# Minibinder edits against an archaeal 3-isopropylmalate dehydratase small subunit

An arginine stands out at this site on the small subunit of archaeal 3-isopropylmalate dehydratase, offering both a charged tip and a long stem to pack against. Every structure and outcome here is a model prediction, not an experimental result.

Target: MRIWKFGQNVDTDQIIPAEYLTTGNAKKLAAHAFAKVRPEFSKEVKEGDVIVAGENFGCGSSREHAPRALLGAGISCVIARSFARIFFRNSINIGLHLIEADVFDKIEEGDEIEINFDAGVIKNFTKNEEYKFKPLPEFMQKLLDSGGLIPYLVFAQ

Starting 64-residue binder, the initial working design: DDEEDDELFEEIVVDKFNNMKEENASSEVVNKIVAKLEQFAEKRSPSMKRRLLRRIEEFKREYQ

In silico complex, binder last:
Amino acid sequence: MRIWKFGQNVDTDQIIPAEYLTTGNAKKLAAHAFAKVRPEFSKEVKEGDVIVAGENFGCGSSREHAPRALLGAGISCVIARSFARIFFRNSINIGLHLIEADVFDKIEEGDEIEINFDAGVIKNFTKNEEYKFKPLPEFMQKLLDSGGLIPYLVFAQ
Amino acid sequence: DDEEDDELFEEIVVDKFNNMKEENASSEVVNKIVAKLEQFAEKRSPSMKRRLLRRIEEFKREYQ
């Protein structure tokens, strides 16, 4: 698990530049994720990697393309101090896991961490630290665990 | 708590409808998703069912 650290107000154009929104395909979008601000991301990201960011992650466009690009890249979770509301809902809609936690100044890219979603705890083994976060409501967790709204509707029957 | 969950779920459904419109989803895709949502709504509380079916009807009128 590699940690990709970004800053504050990471907007949807930084996540996926508007010029690549000609497709809805997650793998094609992922190939250009963070292309303007971190071009190595799409080439080095691996399944299970994590993003750590500050305030207002996913601000800007209401389009589903930004969280879809992150899913297509194999990002397992985004940890941010806060999320733009529409980015949050779009992420739930497609099964991208999100954590609201004030850990931007505490977690570095080289750190080894473990996330316990049920307990609301992030363990940092590199720093021998532990951070708490509020777990999502059970219904949202069910949506995320299903892979988003559409899979949830199929399995909730 | 349950009222907040129902409201948020409704917002998530509306967001999905908006995303399908934005991407010009095919009639086949739209009809499949609408059918699943209708089946899901039938199994909810009376108030939640009414809210979801209203949103589904509004979307169907706008999309076709």

The binder's first helix ran from target Phe139 past Arg89 to Glu64, while its second lay against target Ile150 through Val154. Every edited residue is the binder's, and the partners it touches are the target's.

## 1. L37Y/Q39R

On helix 2, Leu37 packed against target Leu153 and Gln39 grazed Gln157. The variant's predicted affinity sank far below the working design's. No reliable pose emerged; tyrosine may have crowded the helix contact, though arginine could also be responsible.

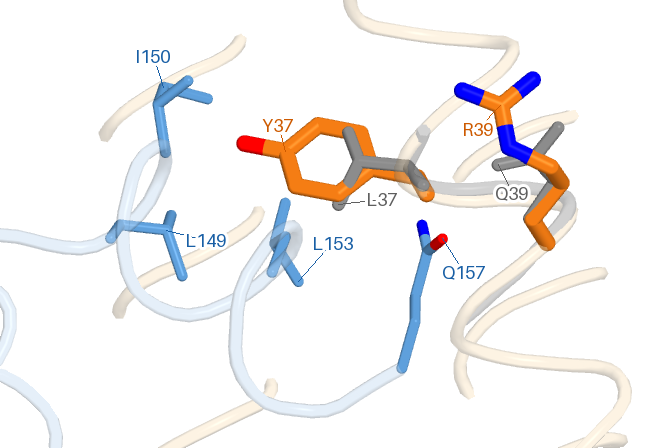
L37Y/Q39R near target Leu153 and Gln157, with old side chains gray, new ones orange and target residues blue. The close-ups each come from a single predicted structure, whose polar contacts are dashed; the discussion ignores those that don't recur across predictions.

## 2. D5V/N19Y

On helix 1, Asp5 touched target Phe139, and Asn19 hydrogen-bonded to Glu64 and Asn90. Modelling flagged little change in affinity. Val5 added packing on Pro137 and Tyr19 leaned on Glu64 without either hydrogen bond, so those bonds appeared dispensable or compensated.

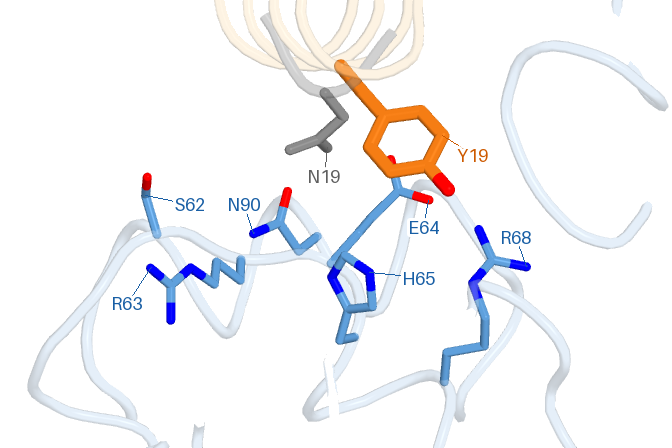
N19Y near target Glu64 and Asn90.

## 3. N19Q/E22D

Asn19 linked target Glu64 and Asn90, and Glu22 formed a salt bridge with loop residue Arg63. Predicted binding worsened sharply. Gln19 kept only Glu64, the shorter Asp22 lost Arg63, and two binder contacts with Asn93 disappeared, suggesting a wider disturbance.

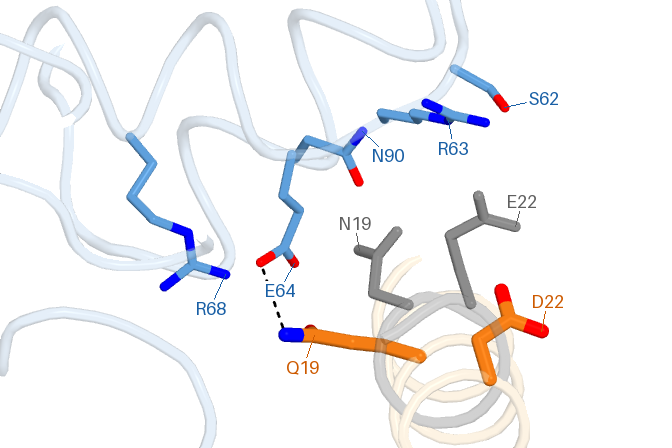
N19Q/E22D near target Arg63, Glu64 and Asn90.

## 4. F9L/K36R

Phe9 nestled among target Phe139, Leu143, Leu149 and Tyr152, while Lys36 touched Val154. With both edits, the binder was expected to bind far worse. Arg36 preserved its contact, but Leu9 reached only Phe139, probably leaving the hydrophobic patch underfilled.

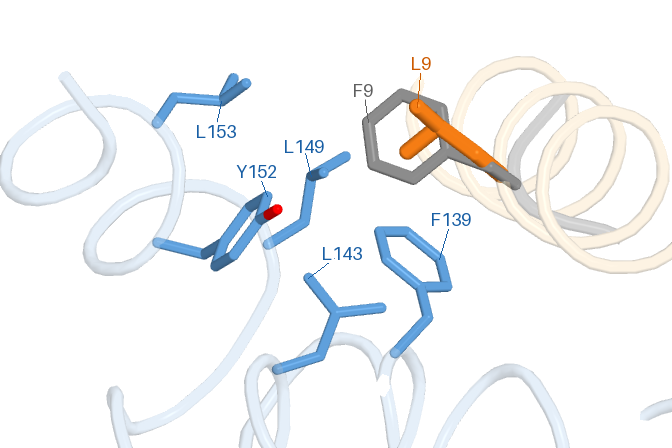
F9L near target Phe139, Leu143, Leu149 and Tyr152.

## 5. D5E/V13K

Asp5 rested on target Phe139, and Val13 brushed Leu149. The computation placed this variant far below the working design. Its pose was uncertain; a lysine charge beside hydrophobic Leu149 was a plausible cause.

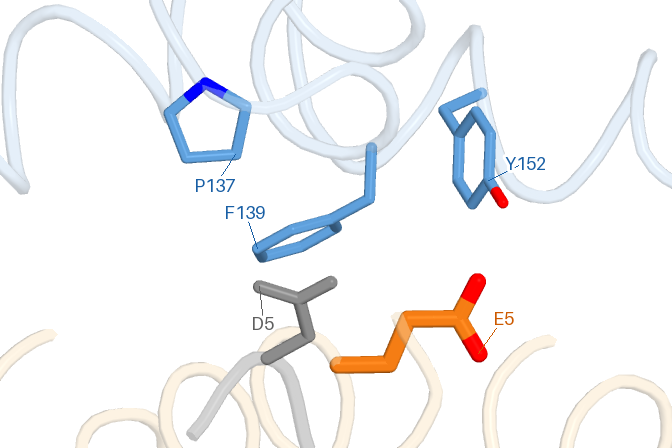
D5E overlaid on the earlier pose, near target Pro137 and Phe139.

## 6. N19P/E23R

Asn19 bonded to target Glu64 and Asn90; Glu23 paired with Arg68, touched His65 and sat near the like-charged Glu64. Predicted affinity fell steeply. No dependable pose was found, perhaps because proline disrupted the helix or arginine repelled Arg68.

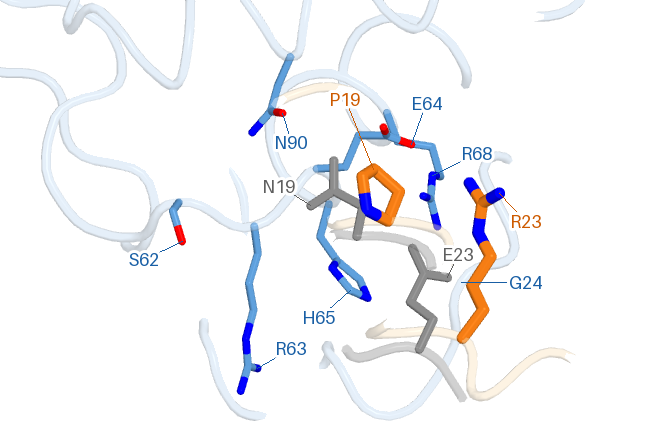
N19P/E23R overlaid on the earlier pose, near target Glu64, Arg68 and Asn90.

## 7. K16L/E38R

Lys16 paired with target Glu64 and packed on Asn93 and Leu149; Glu38 had no lasting partner. The model flagged a large affinity loss. Leu16 touched Leu149 and Ile150 while Arg38 stayed unengaged, so losing lysine's polar contacts was the likelier cause.

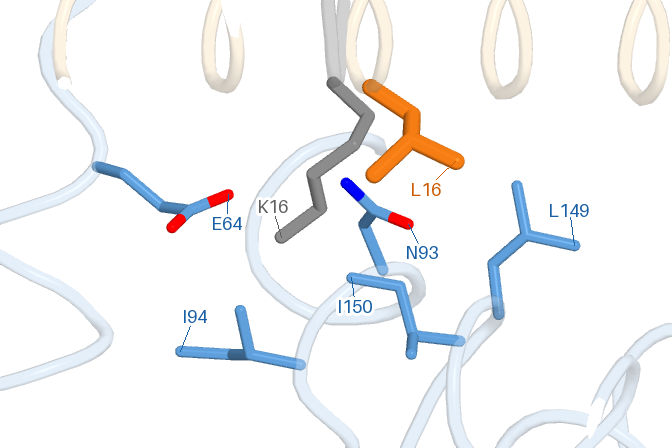
K16L near target Glu64, Asn93, Leu149 and Ile150.

## 8. L8G/F9Y/V13T

Leu8 touched target Arg89, Phe139 and Met140, Phe9 occupied the hydrophobic patch, and Val13 grazed Leu149. Modelled binding became far worse. The binder found no convincing placement; glycine may have loosened the helix, or the new hydroxyls may have suited their nonpolar surroundings poorly.

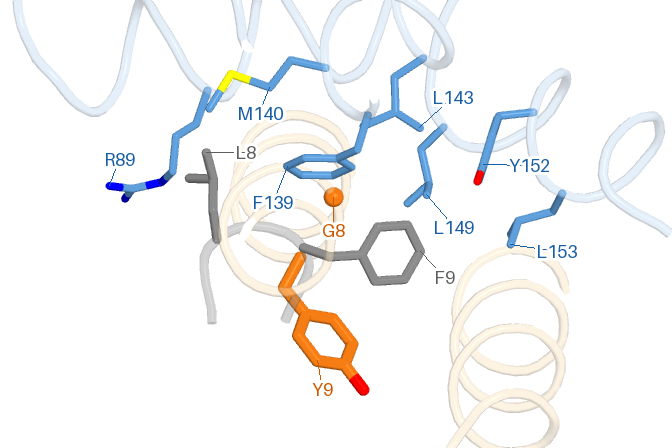
L8G/F9Y overlaid on the earlier pose, near target Phe139, Met140 and Leu143.

## 9. V13F/E23Q/Q39Y

Val13 and Gln39 lightly touched target Leu149 and Gln157, respectively, and Glu23 paired with Arg68. This binder was predicted to bind much less well. With no trustworthy pose, crowding by Phe13 remained only one possible explanation.

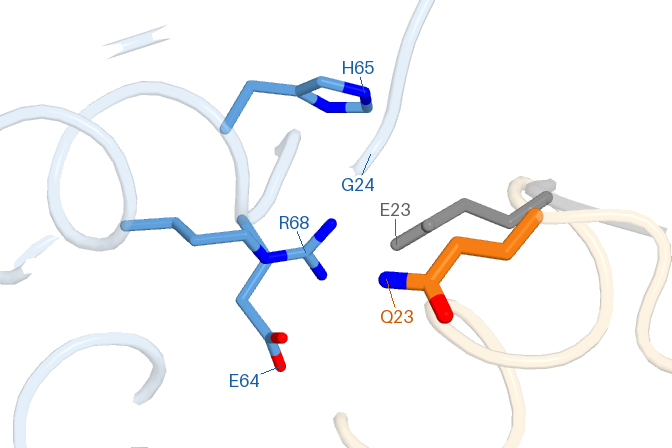
E23Q overlaid on the earlier pose, near target Glu64, His65 and Arg68.

## 10. L8A/E23D/I33L

Leu8 spanned target Arg89, Phe139 and Met140, Glu23 paired with Arg68, and Ile33 packed on Ile150. Modelling put the variant about level with the working design. Ala8 kept only Phe139, Asp23 retained its salt bridge, and Leu33 skimmed Ile150 and Leu153. Position 8 apparently did not need hydrophobic bulk.

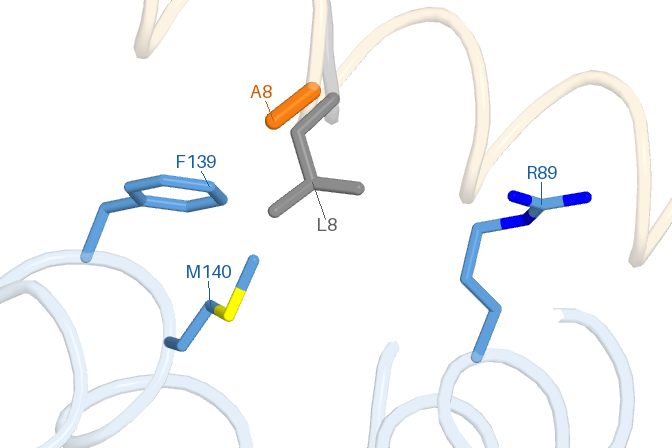
L8A near target Arg89, Phe139 and Met140.

## 11. E22A/I33V/S47E

Glu22 paired with target Arg63, Ile33 touched Ile150, and Ser47 on helix 3 had no steady partner. Predicted affinity dropped below the working design's. Ala22 lost the salt bridge, Val33 kept Ile150 and Glu47 remained unengaged; the contacts did not single out a cause.

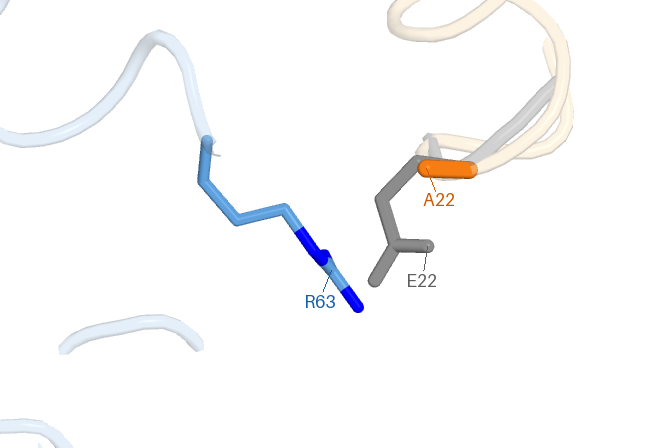
E22A near target Arg63.

## 12. K16L/N19Q

Lys16 and Asn19 both engaged target Glu64, through a salt bridge and a hydrogen bond. The prediction flagged an affinity loss. Leu16 packed on Leu149 and Ile150, Gln19 lost steady contact, and the pose shifted, plausibly because both ties to Glu64 were gone.

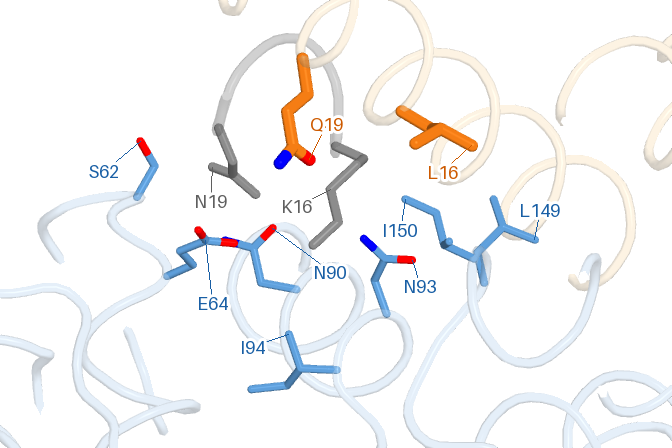
K16L/N19Q near target Glu64, Asn90 and Leu149.

## 13. L8E/E11Q

Leu8 packed on target Arg89, Phe139 and Met140, while Glu11 only brushed Arg89. Predicted binding improved, and this became the working design. Glu8 kept Phe139 and Met140 and formed a salt bridge with Arg85, while Gln11 packed on Arg89. Glutamate's carbon stem and charged tip may have suited this border between nonpolar and basic residues, though neither edit was tested alone.

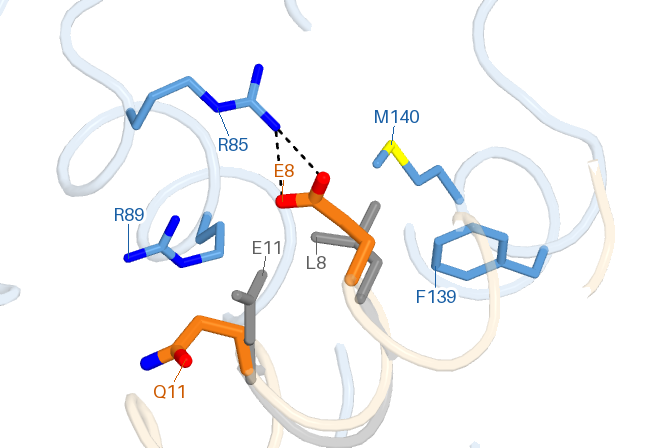
L8E/E11Q near target Arg85, Arg89, Phe139 and Met140.

## 14. E7R/I12L/K32F

Glu7 and Lys32 had no steady partners; Ile12 packed on target Arg89 and Leu143 and made a backbone hydrogen bond with Asn93. The edited binder was expected to bind better and became the working design. Leu12 kept that bond and packed on Arg89, Ile92 and Asn93, Phe32 reached Val154, and Arg7 stayed free. The new packing at either position may have outweighed the loss of binder Glu8's bridge to Arg85.

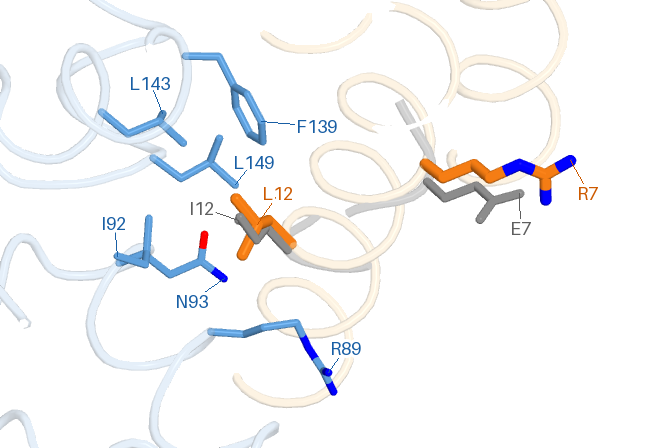
I12L/E7R with target Arg89, Ile92 and Asn93.

## 15. N19V/E22A/E23D

Asn19 bonded to target Glu64 and Asn90, Glu22 paired with Arg63, and Glu23 with Arg68. The computation placed the variant roughly level with the working design. Val19 merely packed on Glu64, Ala22 grazed Arg63, and Asp23 took over the Arg63 bridge, suggesting an adaptable polar edge.

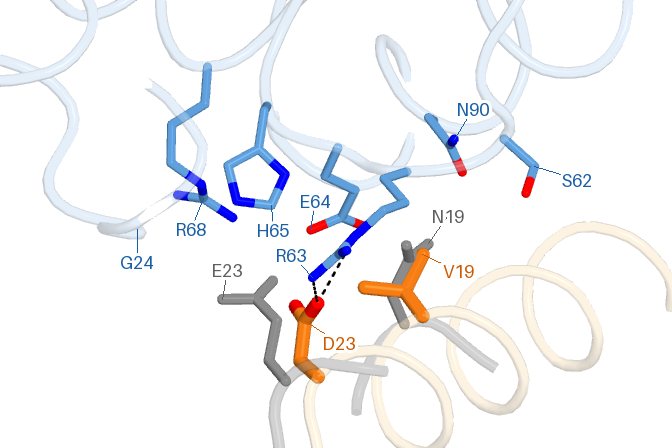
N19V/E23D near target Arg63, Glu64 and Arg68.

## 16. D15V/I33V

Asp15 formed a salt bridge with target Arg89, and Ile33 touched Ile150. Predicted affinity stayed about level. Both valines kept the packing, and binder Glu8 picked up Arg89, possibly replacing the lost charge pair.

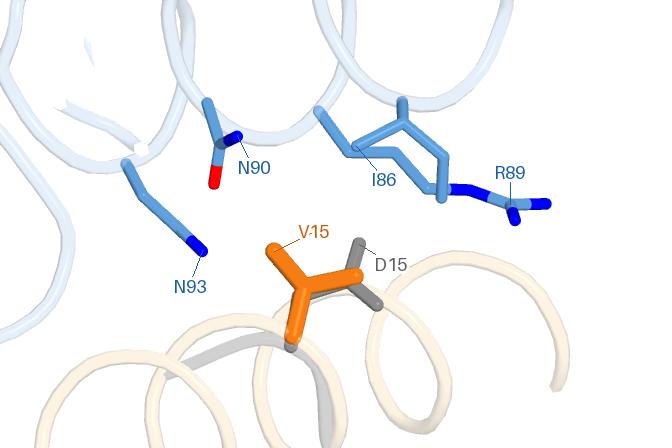
D15V near target Arg89 and Asn93.

## 17. E22A/S27L

Glu22 paired with target Arg63; Ser27 on helix 2 had no lasting contact. The model flagged essentially unchanged affinity. Neither new residue engaged the target, so the Arg63 bridge appeared optional in this design.

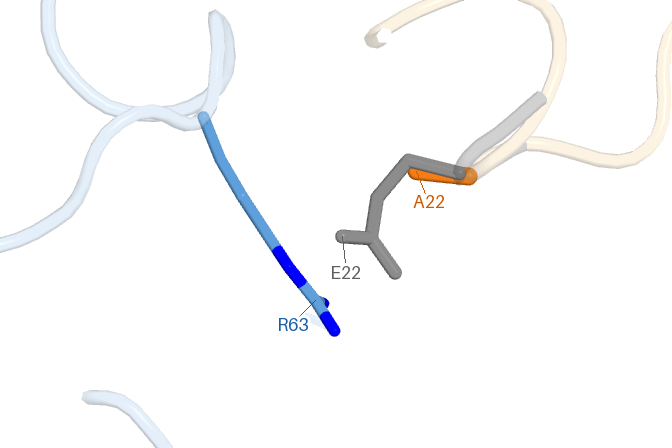
E22A beside target Arg63.

## 18. V13L/K16Y/E23S

Val13 grazed target Leu149, Lys16 paired with Glu64, and Glu23 with Arg68. Modelled binding worsened. Leu13 still only grazed Leu149, Tyr16 kept lysine's packing on Asn93, Leu149 and Ile150, and Ser23 lost contact. Giving up both salt bridges probably contributed.

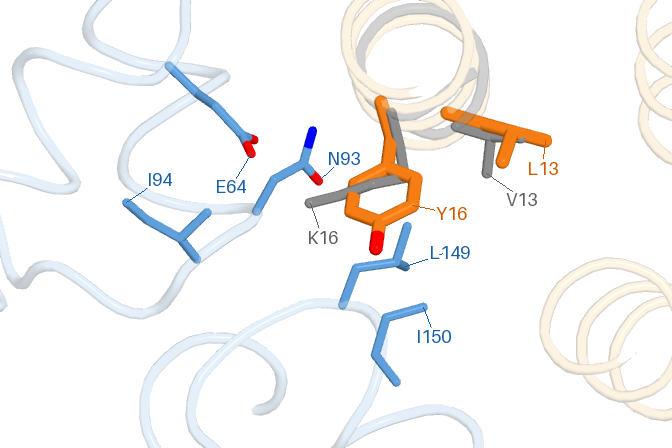
K16Y/V13L near target Glu64, Asn93 and Leu149.

## 19. F9L/V13L

Phe9 packed on target Phe139, Leu143 and Leu149, and Val13 brushed Leu149. This binder was predicted to bind far worse. Leu13 gained packing on Leu149, but Leu9 again reached only Phe139, pointing to a need for the larger ring.

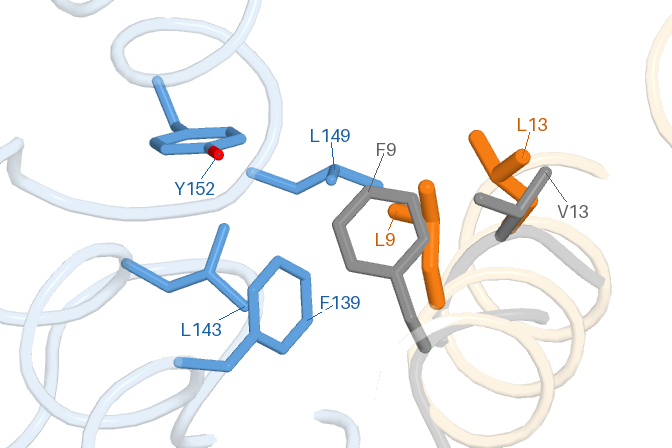
F9L/V13L near target Phe139, Leu143 and Leu149.

## The resulting design

The best design came from trial 14 and carried E7R/L8E/E11Q/I12L/K32F. Its predicted binding was far better than the start's, with a confidently modelled interface.

Final binder: DDEEDDREFEQLVVDKFNNMKEENASSEVVNFIVAKLEQFAEKRSPSMKRRLLRRIEEFKREYQ

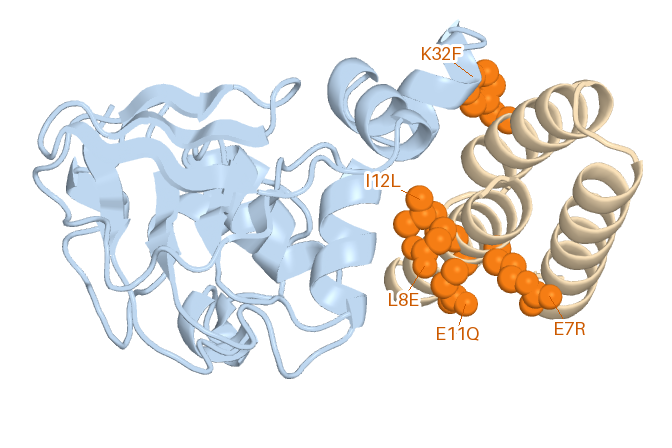
The final complex, with the target pale blue, the binder pale orange and side chains changed from the start as orange spheres.

## What the target wants

The predictions favored two binder anchors: Phe9 against target Phe139, Leu143 and Leu149, and Lys16 pairing with target Glu64 while packing on Asn93 and Leu149. Every variant replacing either did worse, although each also carried other edits.

Around target Arg89, they favored binder Glu8 with Gln11, hydrophobic Leu12, and a nearby acid to meet the arginine's charge. On helix 2, the best design used nonpolar binder residues: Phe32, Ile33, Leu37 and Phe40 covered target Ile150 and Tyr152 through Val154. Phe32's benefit was not separated from that of its companion edits.

Binder positions 5, 15, 19, 22 and 33 tolerated some substitutions, while position 23 fared best as an acid near target Arg63 or Arg68. The predictions argued against shrinking binder Phe9 or removing Lys16's charge. More tentatively, they disfavored replacing binder Val13, enlarging Leu37, or putting glutamine at position 19 or glycine or proline within helix 1.